Interviewer: The target is a bacterial winged helix-turn-helix transcriptional regulator.

Target sequence: MKNAIEFNPYSKACPSREVLGEVGNLWSVLIIVSLSDGPLRFGQLQSRIEGISNRMLTQTLRNLERDGLILRTQLPEVPPRVEYSLTDLGTHMLKPLSQVEKWVLQYMPQIMENREKYDAIVAE

Starting minibinder: EPDLTEDSTYAYILAADLDVAVLIDEDDSEEEMYDAMIEAAEEAREKAKDDDGSFMVDAWLYSGGKRLEYLYAIGDDVDDAFDKVIEKIEEAKQ

Computed backbone of the complex, before any changes:
Amino acid sequence: MKNAIEFNPYSKACPSREVLGEVGNLWSVLIIVSLSDGPLRFGQLQSRIEGISNRMLTQTLRNLERDGLILRTQLPEVPPRVEYSLTDLGTHMLKPLSQVEKWVLQYMPQIMENREKYDAIVAE
Amino acid sequence: EPDLTEDSTYAYILAADLDVAVLIDEDDSEEEMYDAMIEAAEEAREKAKDDDGSFMVDAWLYSGGKRLEYLYAIGDDVDDAFDKVIEKIEEAKQ
Repeated sequence: MKNAIEFNPYSKACPSREVLGEVGNLWSVLIIVSLSDGPLRFGQLQSRIEGISNRMLTQTLRNLERDGLILRTQLPEVPPRVEYSLTDLGTHMLKPLSQVEKWVLQYMPQIMENREKYDAIVAE
Repeated sequence: EPDLTEDSTYAYILAADLDVAVLIDEDDSEEEMYDAMIEAAEEAREKAKDDDGSFMVDAWLYSGGKRLEYLYAIGDDVDDAFDKVIEKIEEAKQ
């Protein structure tokens, strides 16, 4: 690395640990993936992500903007509109996050079957 | 609720999914425009009293279509956010 700084997410004090937790957060993942096709407004994100509260969406957007993964943009409309979009850095996260989502969707039938087997054993 | 155009003079407050627009007489003084901006912020605070997600507040002031002011604040809760944005409006008014 050009900066000679090494980050270690196995170290409790390392800030990379906080970032790893952020990108592993359900709401962060769904927001980043939702923005893959272009900018969205707050209400559009909330509508697309069932079950996210105003509080959780506000906090997650703040955290993602703070880390430079999304950009909050004012459009010159009357009255002004605020949109959220991926930065270049946020766009680099799409591939790993999309692959995690794809893995989940592909293997959900097997996961559900495994859950049923486990639940049947425990109920015995 | 007001019918705004690209040439309007107005204050606009946005917090989470709620907003307030207050139309301003373009002949009002600058002090009166900032007072209207505070009034819009207090109206938005009232709308937000049952919504704990409105702790990031944007505030705009437009005069004849030109943006005179943009301020925002982040609070620990809704009241703190509106206290902070109103304080910033008061500072800008001076």

Nothing here is measured; the structures and the effects on binding are all computed predictions.

What does Y70L do?

Designer: That design is predicted to bind much worse than the starting sequence, which remains our reference. Tyr70, on the binder's fourth strand, lies against target Gln74 and hydrogen-bonds to it. Leucine has neither the flat ring nor the hydroxyl, and either loss could matter. No reliable placement on the target emerges, so I can't describe new contacts.

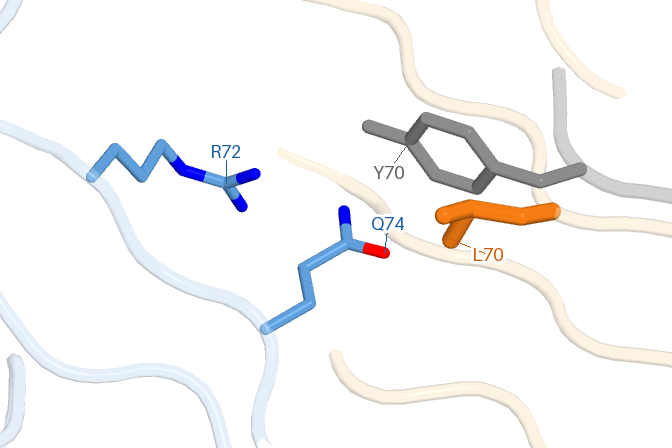
Y70L near target Arg72 and Gln74, with the old side chain in gray, the new one in orange and target residues in blue. Only one of the repeated predictions is pictured each time, with dashes for its possible hydrogen bonds; the text follows the consensus of the predictions, so the two can differ.

Interviewer: What about M56V, on the third strand?

Designer: It is expected to be a weaker binder. The binder's Met56 rests against Thr58 and Arg62 on a target helix, whereas valine only grazes target Thr58 and Arg72. Binder Asp17 also loses target Phe42, and binder Asp52 loses its packing and backbone hydrogen bond with target Arg55. The short, branched valine probably cannot fill the space that methionine reaches.

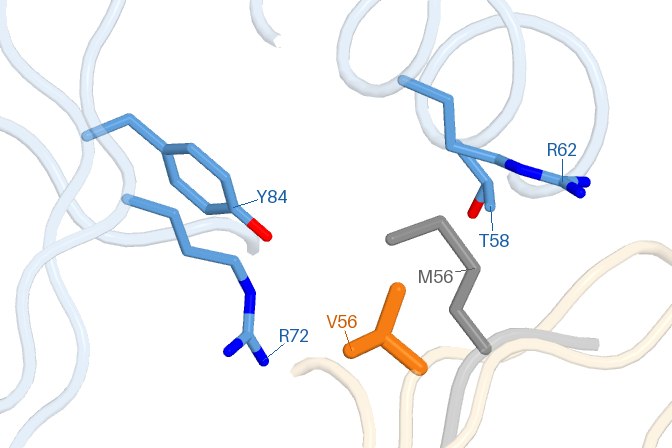
M56V with target Thr58, Arg62, Arg72 and Tyr84.

Interviewer: How does Y12W fare?

Designer: It is predicted to bind far worse. Tyr12, on the binder's first strand, sits against Pro79 and Pro80 in a target loop, and aromatic faces generally pair well with proline rings. With tryptophan, the arrangement of the complex becomes uncertain. Being aromatic is apparently not enough here, and the larger ring system may not fit.

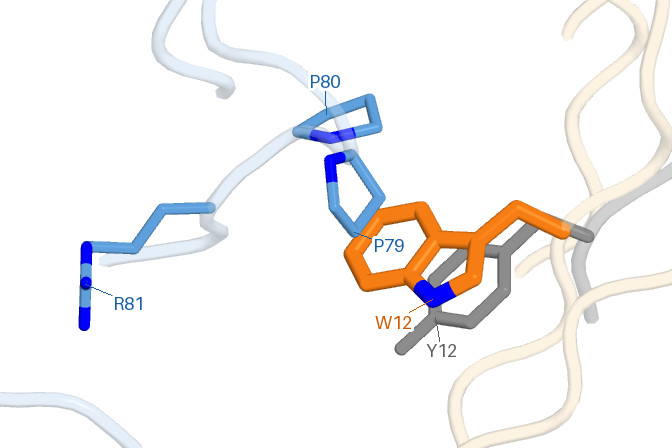
Y12W beside target Pro79, Pro80 and Arg81.

Interviewer: And A15E, on the same strand?

Designer: This design is expected to be a stronger binder, and it becomes the reference. Neither alanine nor glutamate holds a steady contact with the target here, so there is no direct explanation. Elsewhere, target Arg55 gains packing from binder Phe55 and a backbone hydrogen bond with binder Asp76, while losing one with binder Asp52. The binder's Asp17 and Asp51 lose their respective links to target Phe42 and Asn54.

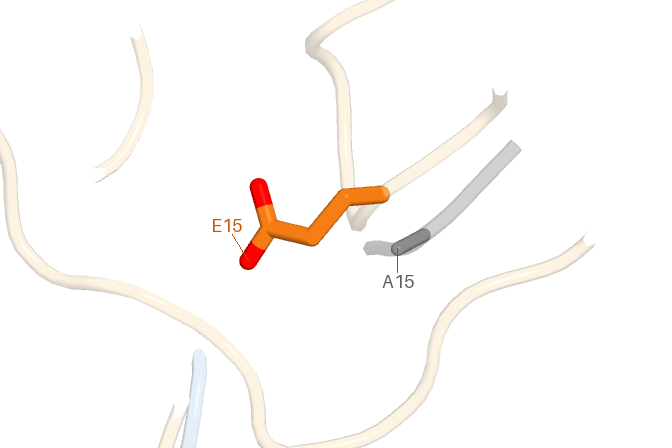
A15E, with no target residue near enough to be drawn.

Interviewer: With Glu15 in the binder, what happens with S54P?

Designer: The design is predicted to bind much worse. Ser54, on the binder's third strand, touches target Asn54 and hydrogen-bonds to target Thr58. Proline leans on target Arg55 instead. Binder Phe55 comes away from target Thr58 and Gln59, and binder Asp76 loses its bond to Arg55. Proline restricts the backbone, which may disturb how the neighbouring phenylalanine sits in this reference.

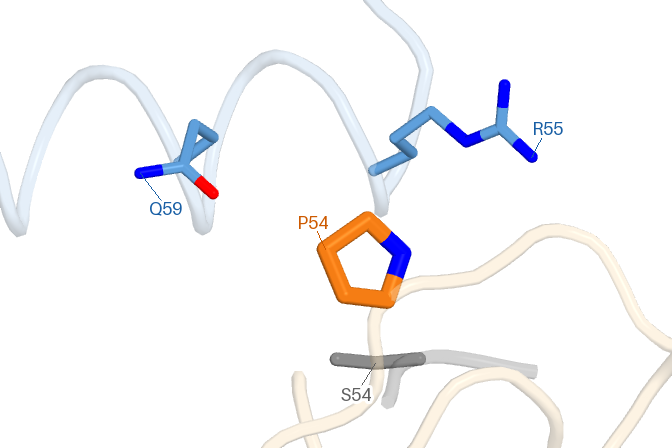
S54P with target Arg55 and Gln59, the old binder superimposed on the new pose.

Interviewer: What does W60Y do?

Designer: It is expected to be a much weaker binder. Trp60, on the binder's third strand, spans target Gln74, Pro80 and Val82, and hydrogen-bonds to that glutamine. The tyrosine version has no dependable bound structure. My inference is that a single ring cannot cover the same surface while placing its polar group in the same way.

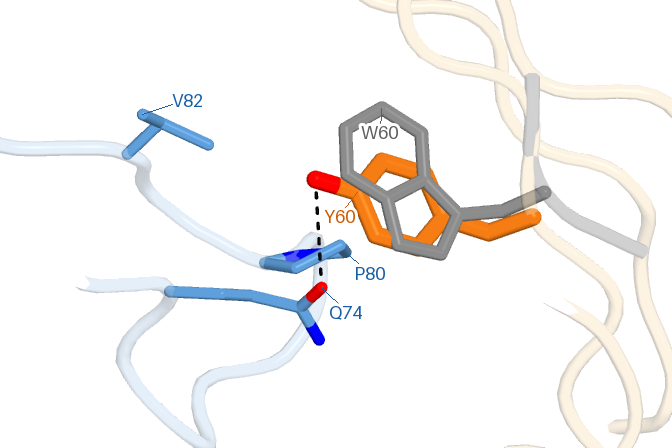
W60Y among target Gln74, Pro80 and Val82.

Interviewer: How about M56W?

Designer: That one is predicted to bind far worse. In this reference, binder Met56 only brushes target Thr58 and Arg72. Tryptophan presses against target Arg62 and Arg72, but binder Phe55 loses target Gln59. Closer local packing need not help the whole interface. Taken with the valine result, this suggests that the site prefers a slender, flexible side chain.

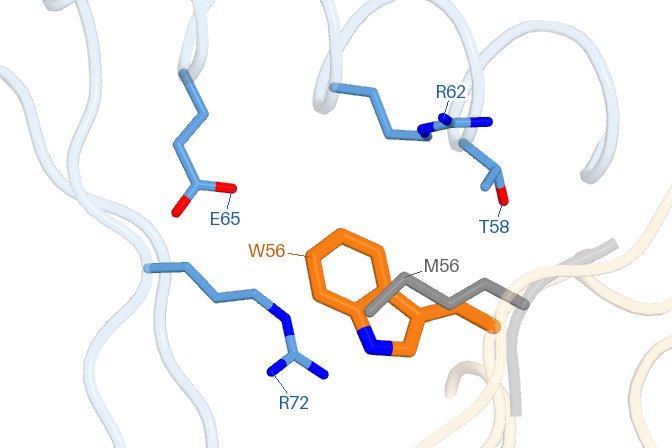
M56W with target Thr58, Arg62, Glu65 and Arg72.

Interviewer: And its neighbour on the strand, F55A?

Designer: The design is predicted to bind better, so F55A joins A15E in the reference. Binder Phe55 lies across target Arg55, Thr58 and Gln59, while alanine just skims the first two. Binder Met56 now settles against target Arg72, and binder Asp76 loses its backbone hydrogen bond to target Arg55. A bulky nonpolar ring may suit this polar helix poorly, despite touching more of it.

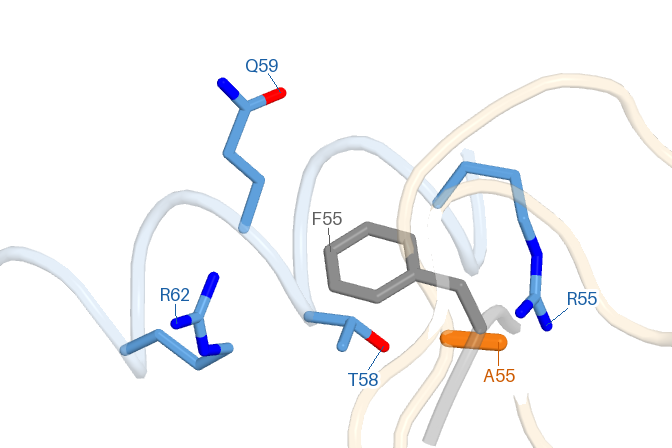
F55A facing target Arg55, Thr58, Gln59 and Arg62.

Interviewer: What comes of I74E, on the fourth strand?

Designer: It is predicted to bind about as well as the reference, and isn't kept. Binder Ile74 rests on target Arg62. Glutamate preserves that contact and adds a salt bridge, but also comes near target Glu65, so attraction and repulsion may cancel. Meanwhile, binder Met56 shifts from target Arg72 to Thr58 and Arg62, and binder Tyr72 picks up Arg72.

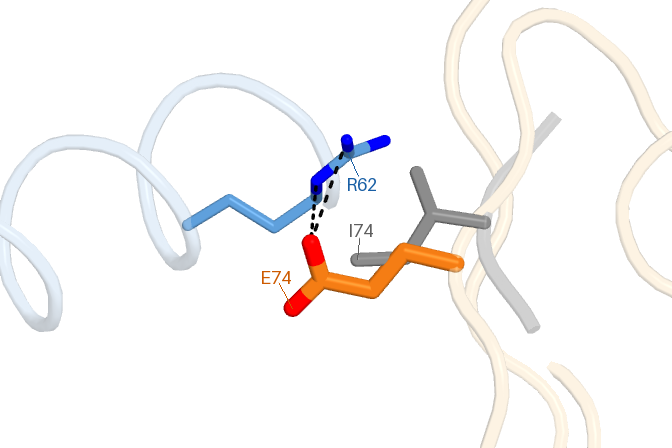
I74E beside target Arg62.

Interviewer: What does S54P do now that the binder has Ala55?

Designer: Predicted binding is essentially unchanged, and the reference keeps serine. Both serine and proline now make a backbone hydrogen bond to target Arg55 and touch target Gln59. Only F55A separates this comparison from the earlier S54P design, so the cost of proline depends on its neighbour. A mutation's effect in one sequence may not transfer to another.

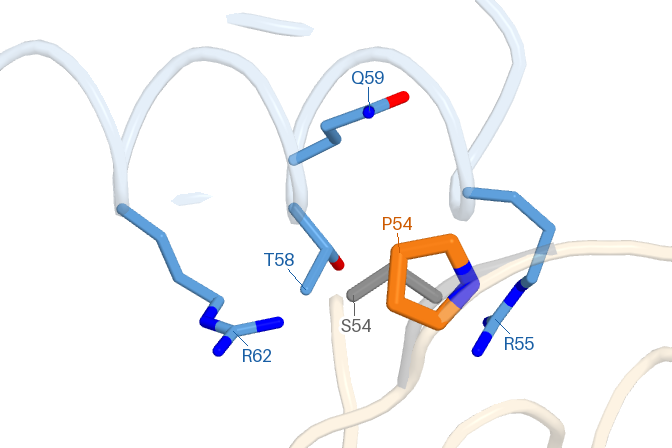
S54P with target Arg55, Thr58, Gln59 and Arg62.

Interviewer: How does L14M turn out?

Designer: It is expected to be a weaker binder. On the binder's first strand, leucine and methionine both meet target Val82, and the design even gains a hydrogen bond from binder Arg67 to target Gln74. The contacts don't explain the decline, though leucine's branched, less flexible shape might suit the valine better.

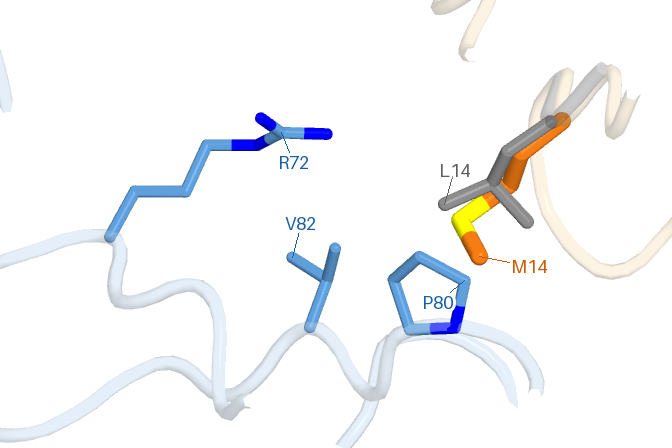
L14M near target Arg72, Pro80 and Val82.

Interviewer: What about I74Q?

Designer: This design is expected to be a stronger binder and becomes the reference. Glutamine keeps isoleucine's packing against target Arg62 and adds a hydrogen bond to it. It plausibly helps by giving the arginine a polar partner without putting negative charge near target Glu65. Binder Asp51 also gains a salt bridge to target Arg55, and binder Ser54 a hydrogen bond to target Gln59. Binder Tyr10 moves from target Val78 and Pro79 to Pro80, while binder Met56 leaves target Arg72.

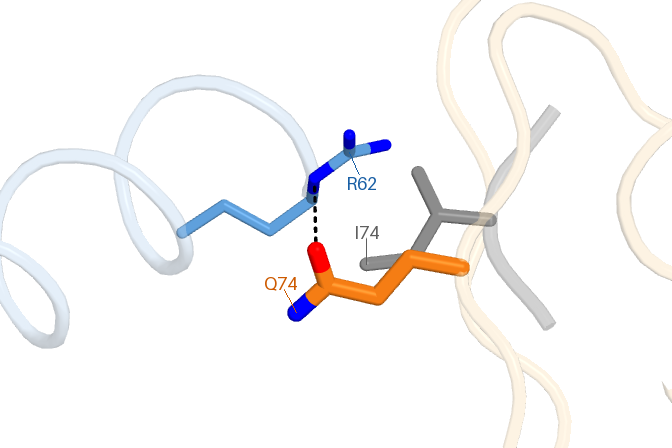
I74Q beside target Arg62.

Interviewer: What is the effect of E15R?

Designer: The design is predicted to bind worse. In the current reference, binder Glu15 forms a salt bridge with target Arg55. Arginine hydrogen-bonds to target Asn54 instead. Arg55 also loses its salt bridge with binder Asp51 and its backbone hydrogen bond with binder Ser54, and binder Ala16 parts from Asn54. A positive charge probably sits poorly near the target's arginine.

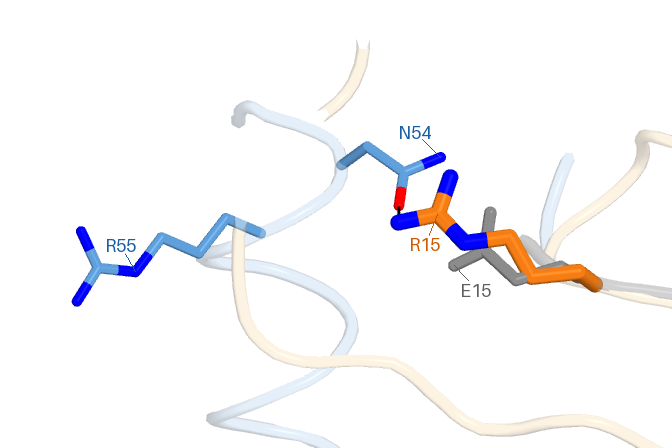
E15R with target Asn54 and Arg55.

Interviewer: And L4H, in the loop near the binder's amino terminus?

Designer: It is expected to be a far weaker binder. Histidine touches target Pro79, as leucine does, but the binder loses contacts elsewhere: Tyr10 with target Pro80, Ala16 with target Asn54, and the Asp51 salt bridge with target Arg55. The more polar ring may seat less well on proline and shift the binder, although the local contact alone doesn't account for so large a drop.

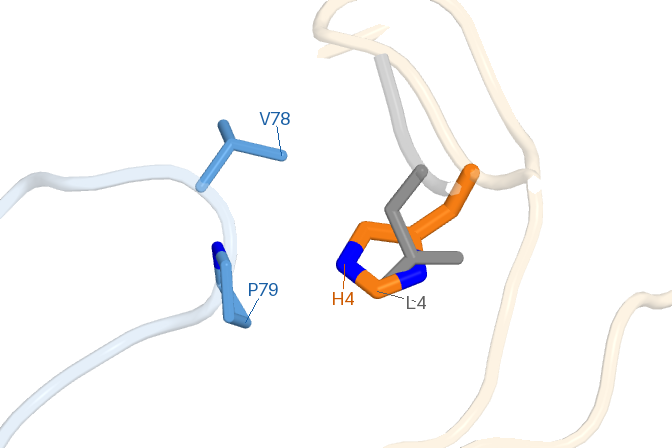
L4H next to target Val78 and Pro79.

Interviewer: What does Q74L do in the binder?

Designer: That design is predicted to bind worse. Leucine still lies against target Arg62 but cannot make glutamine's hydrogen bond, which supports the idea that the bond matters. Binder Asp51 loses its salt bridge, and binder Met56 loses target Thr58. Binder Tyr10 slides back from target Pro80 to Val78 and Pro79, and binder Trp60 regains a hydrogen bond to the target's own Gln74.

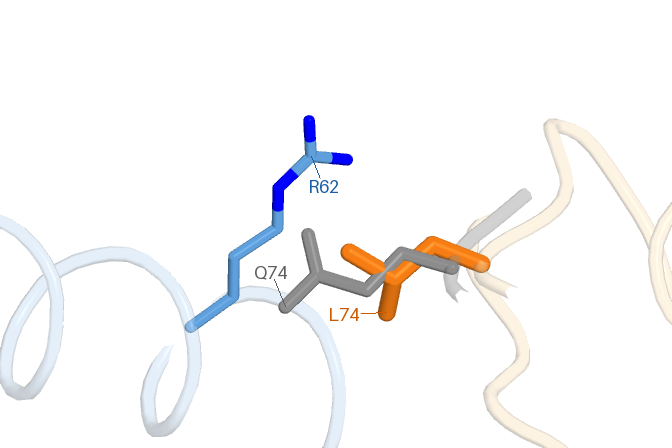
Q74L beside target Arg62.

Interviewer: How does S54I fare?

Designer: It is expected to be a weaker binder, so serine stays. Isoleucine retains the backbone hydrogen bond to target Arg55 and spreads over target Thr58, Gln59 and Arg62, but lacks serine's hydrogen bond to Gln59. Arg62 loses its packing with binder Met56 and its backbone hydrogen bond with binder Gly75, and binder Asp51 loses its salt bridge. The added bulk may displace more useful interactions.

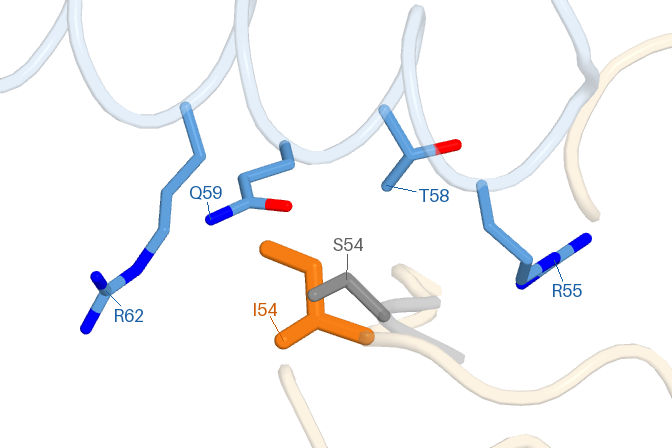
S54I with target Arg55, Thr58, Gln59 and Arg62.

Interviewer: Which design comes out best overall?

Designer: The one carrying A15E+F55A+I74Q. It is predicted to bind much better than the starting design, and its interface is modelled with confidence.

Final sequence: EPDLTEDSTYAYILEADLDVAVLIDEDDSEEEMYDAMIEAAEEAREKAKDDDGSAMVDAWLYSGGKRLEYLYAQGDDVDDAFDKVIEKIEEAKQ

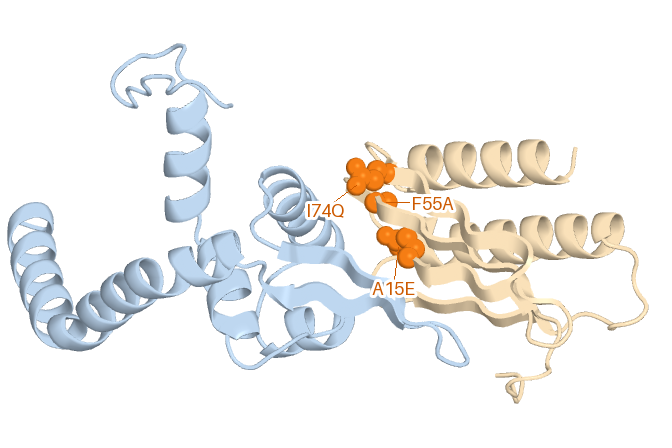
The whole final complex, with the target in pale blue, the binder in pale orange and the side chains changed by A15E+F55A+I74Q as orange spheres.

Interviewer: So what does this target want from a binder?

Designer: Around the target's Pro79, Pro80 and Val82, the predictions favor nonpolar and aromatic side chains of particular shapes: binder Leu4, Tyr12, Leu14 and Trp60. Nearby, binder Tyr70 offers packing and a hydrogen bond to target Gln74. Each replacement tried at these positions weakens predicted binding, even the conservative ones. Binder Tyr10 and Tyr62 also touch Pro80, and binder Asp58 forms a salt bridge with target Arg72, but no design tests them.

Along the target helix from Asn54 to Arg62, they favor mostly polar partners and modest bulk. In the binder, that means glutamate at 15 for target Arg55, serine at 54 for target Gln59, a small alanine at 55, a flexible methionine at 56, and a neutral hydrogen-bonding glutamine at 74 for target Arg62. They argue against positive charge at 15, isoleucine at 54, large rings at 55 or 56, valine at 56, and a purely nonpolar side chain at 74. Proline at 54 is tolerated beside alanine, but is best avoided beside phenylalanine.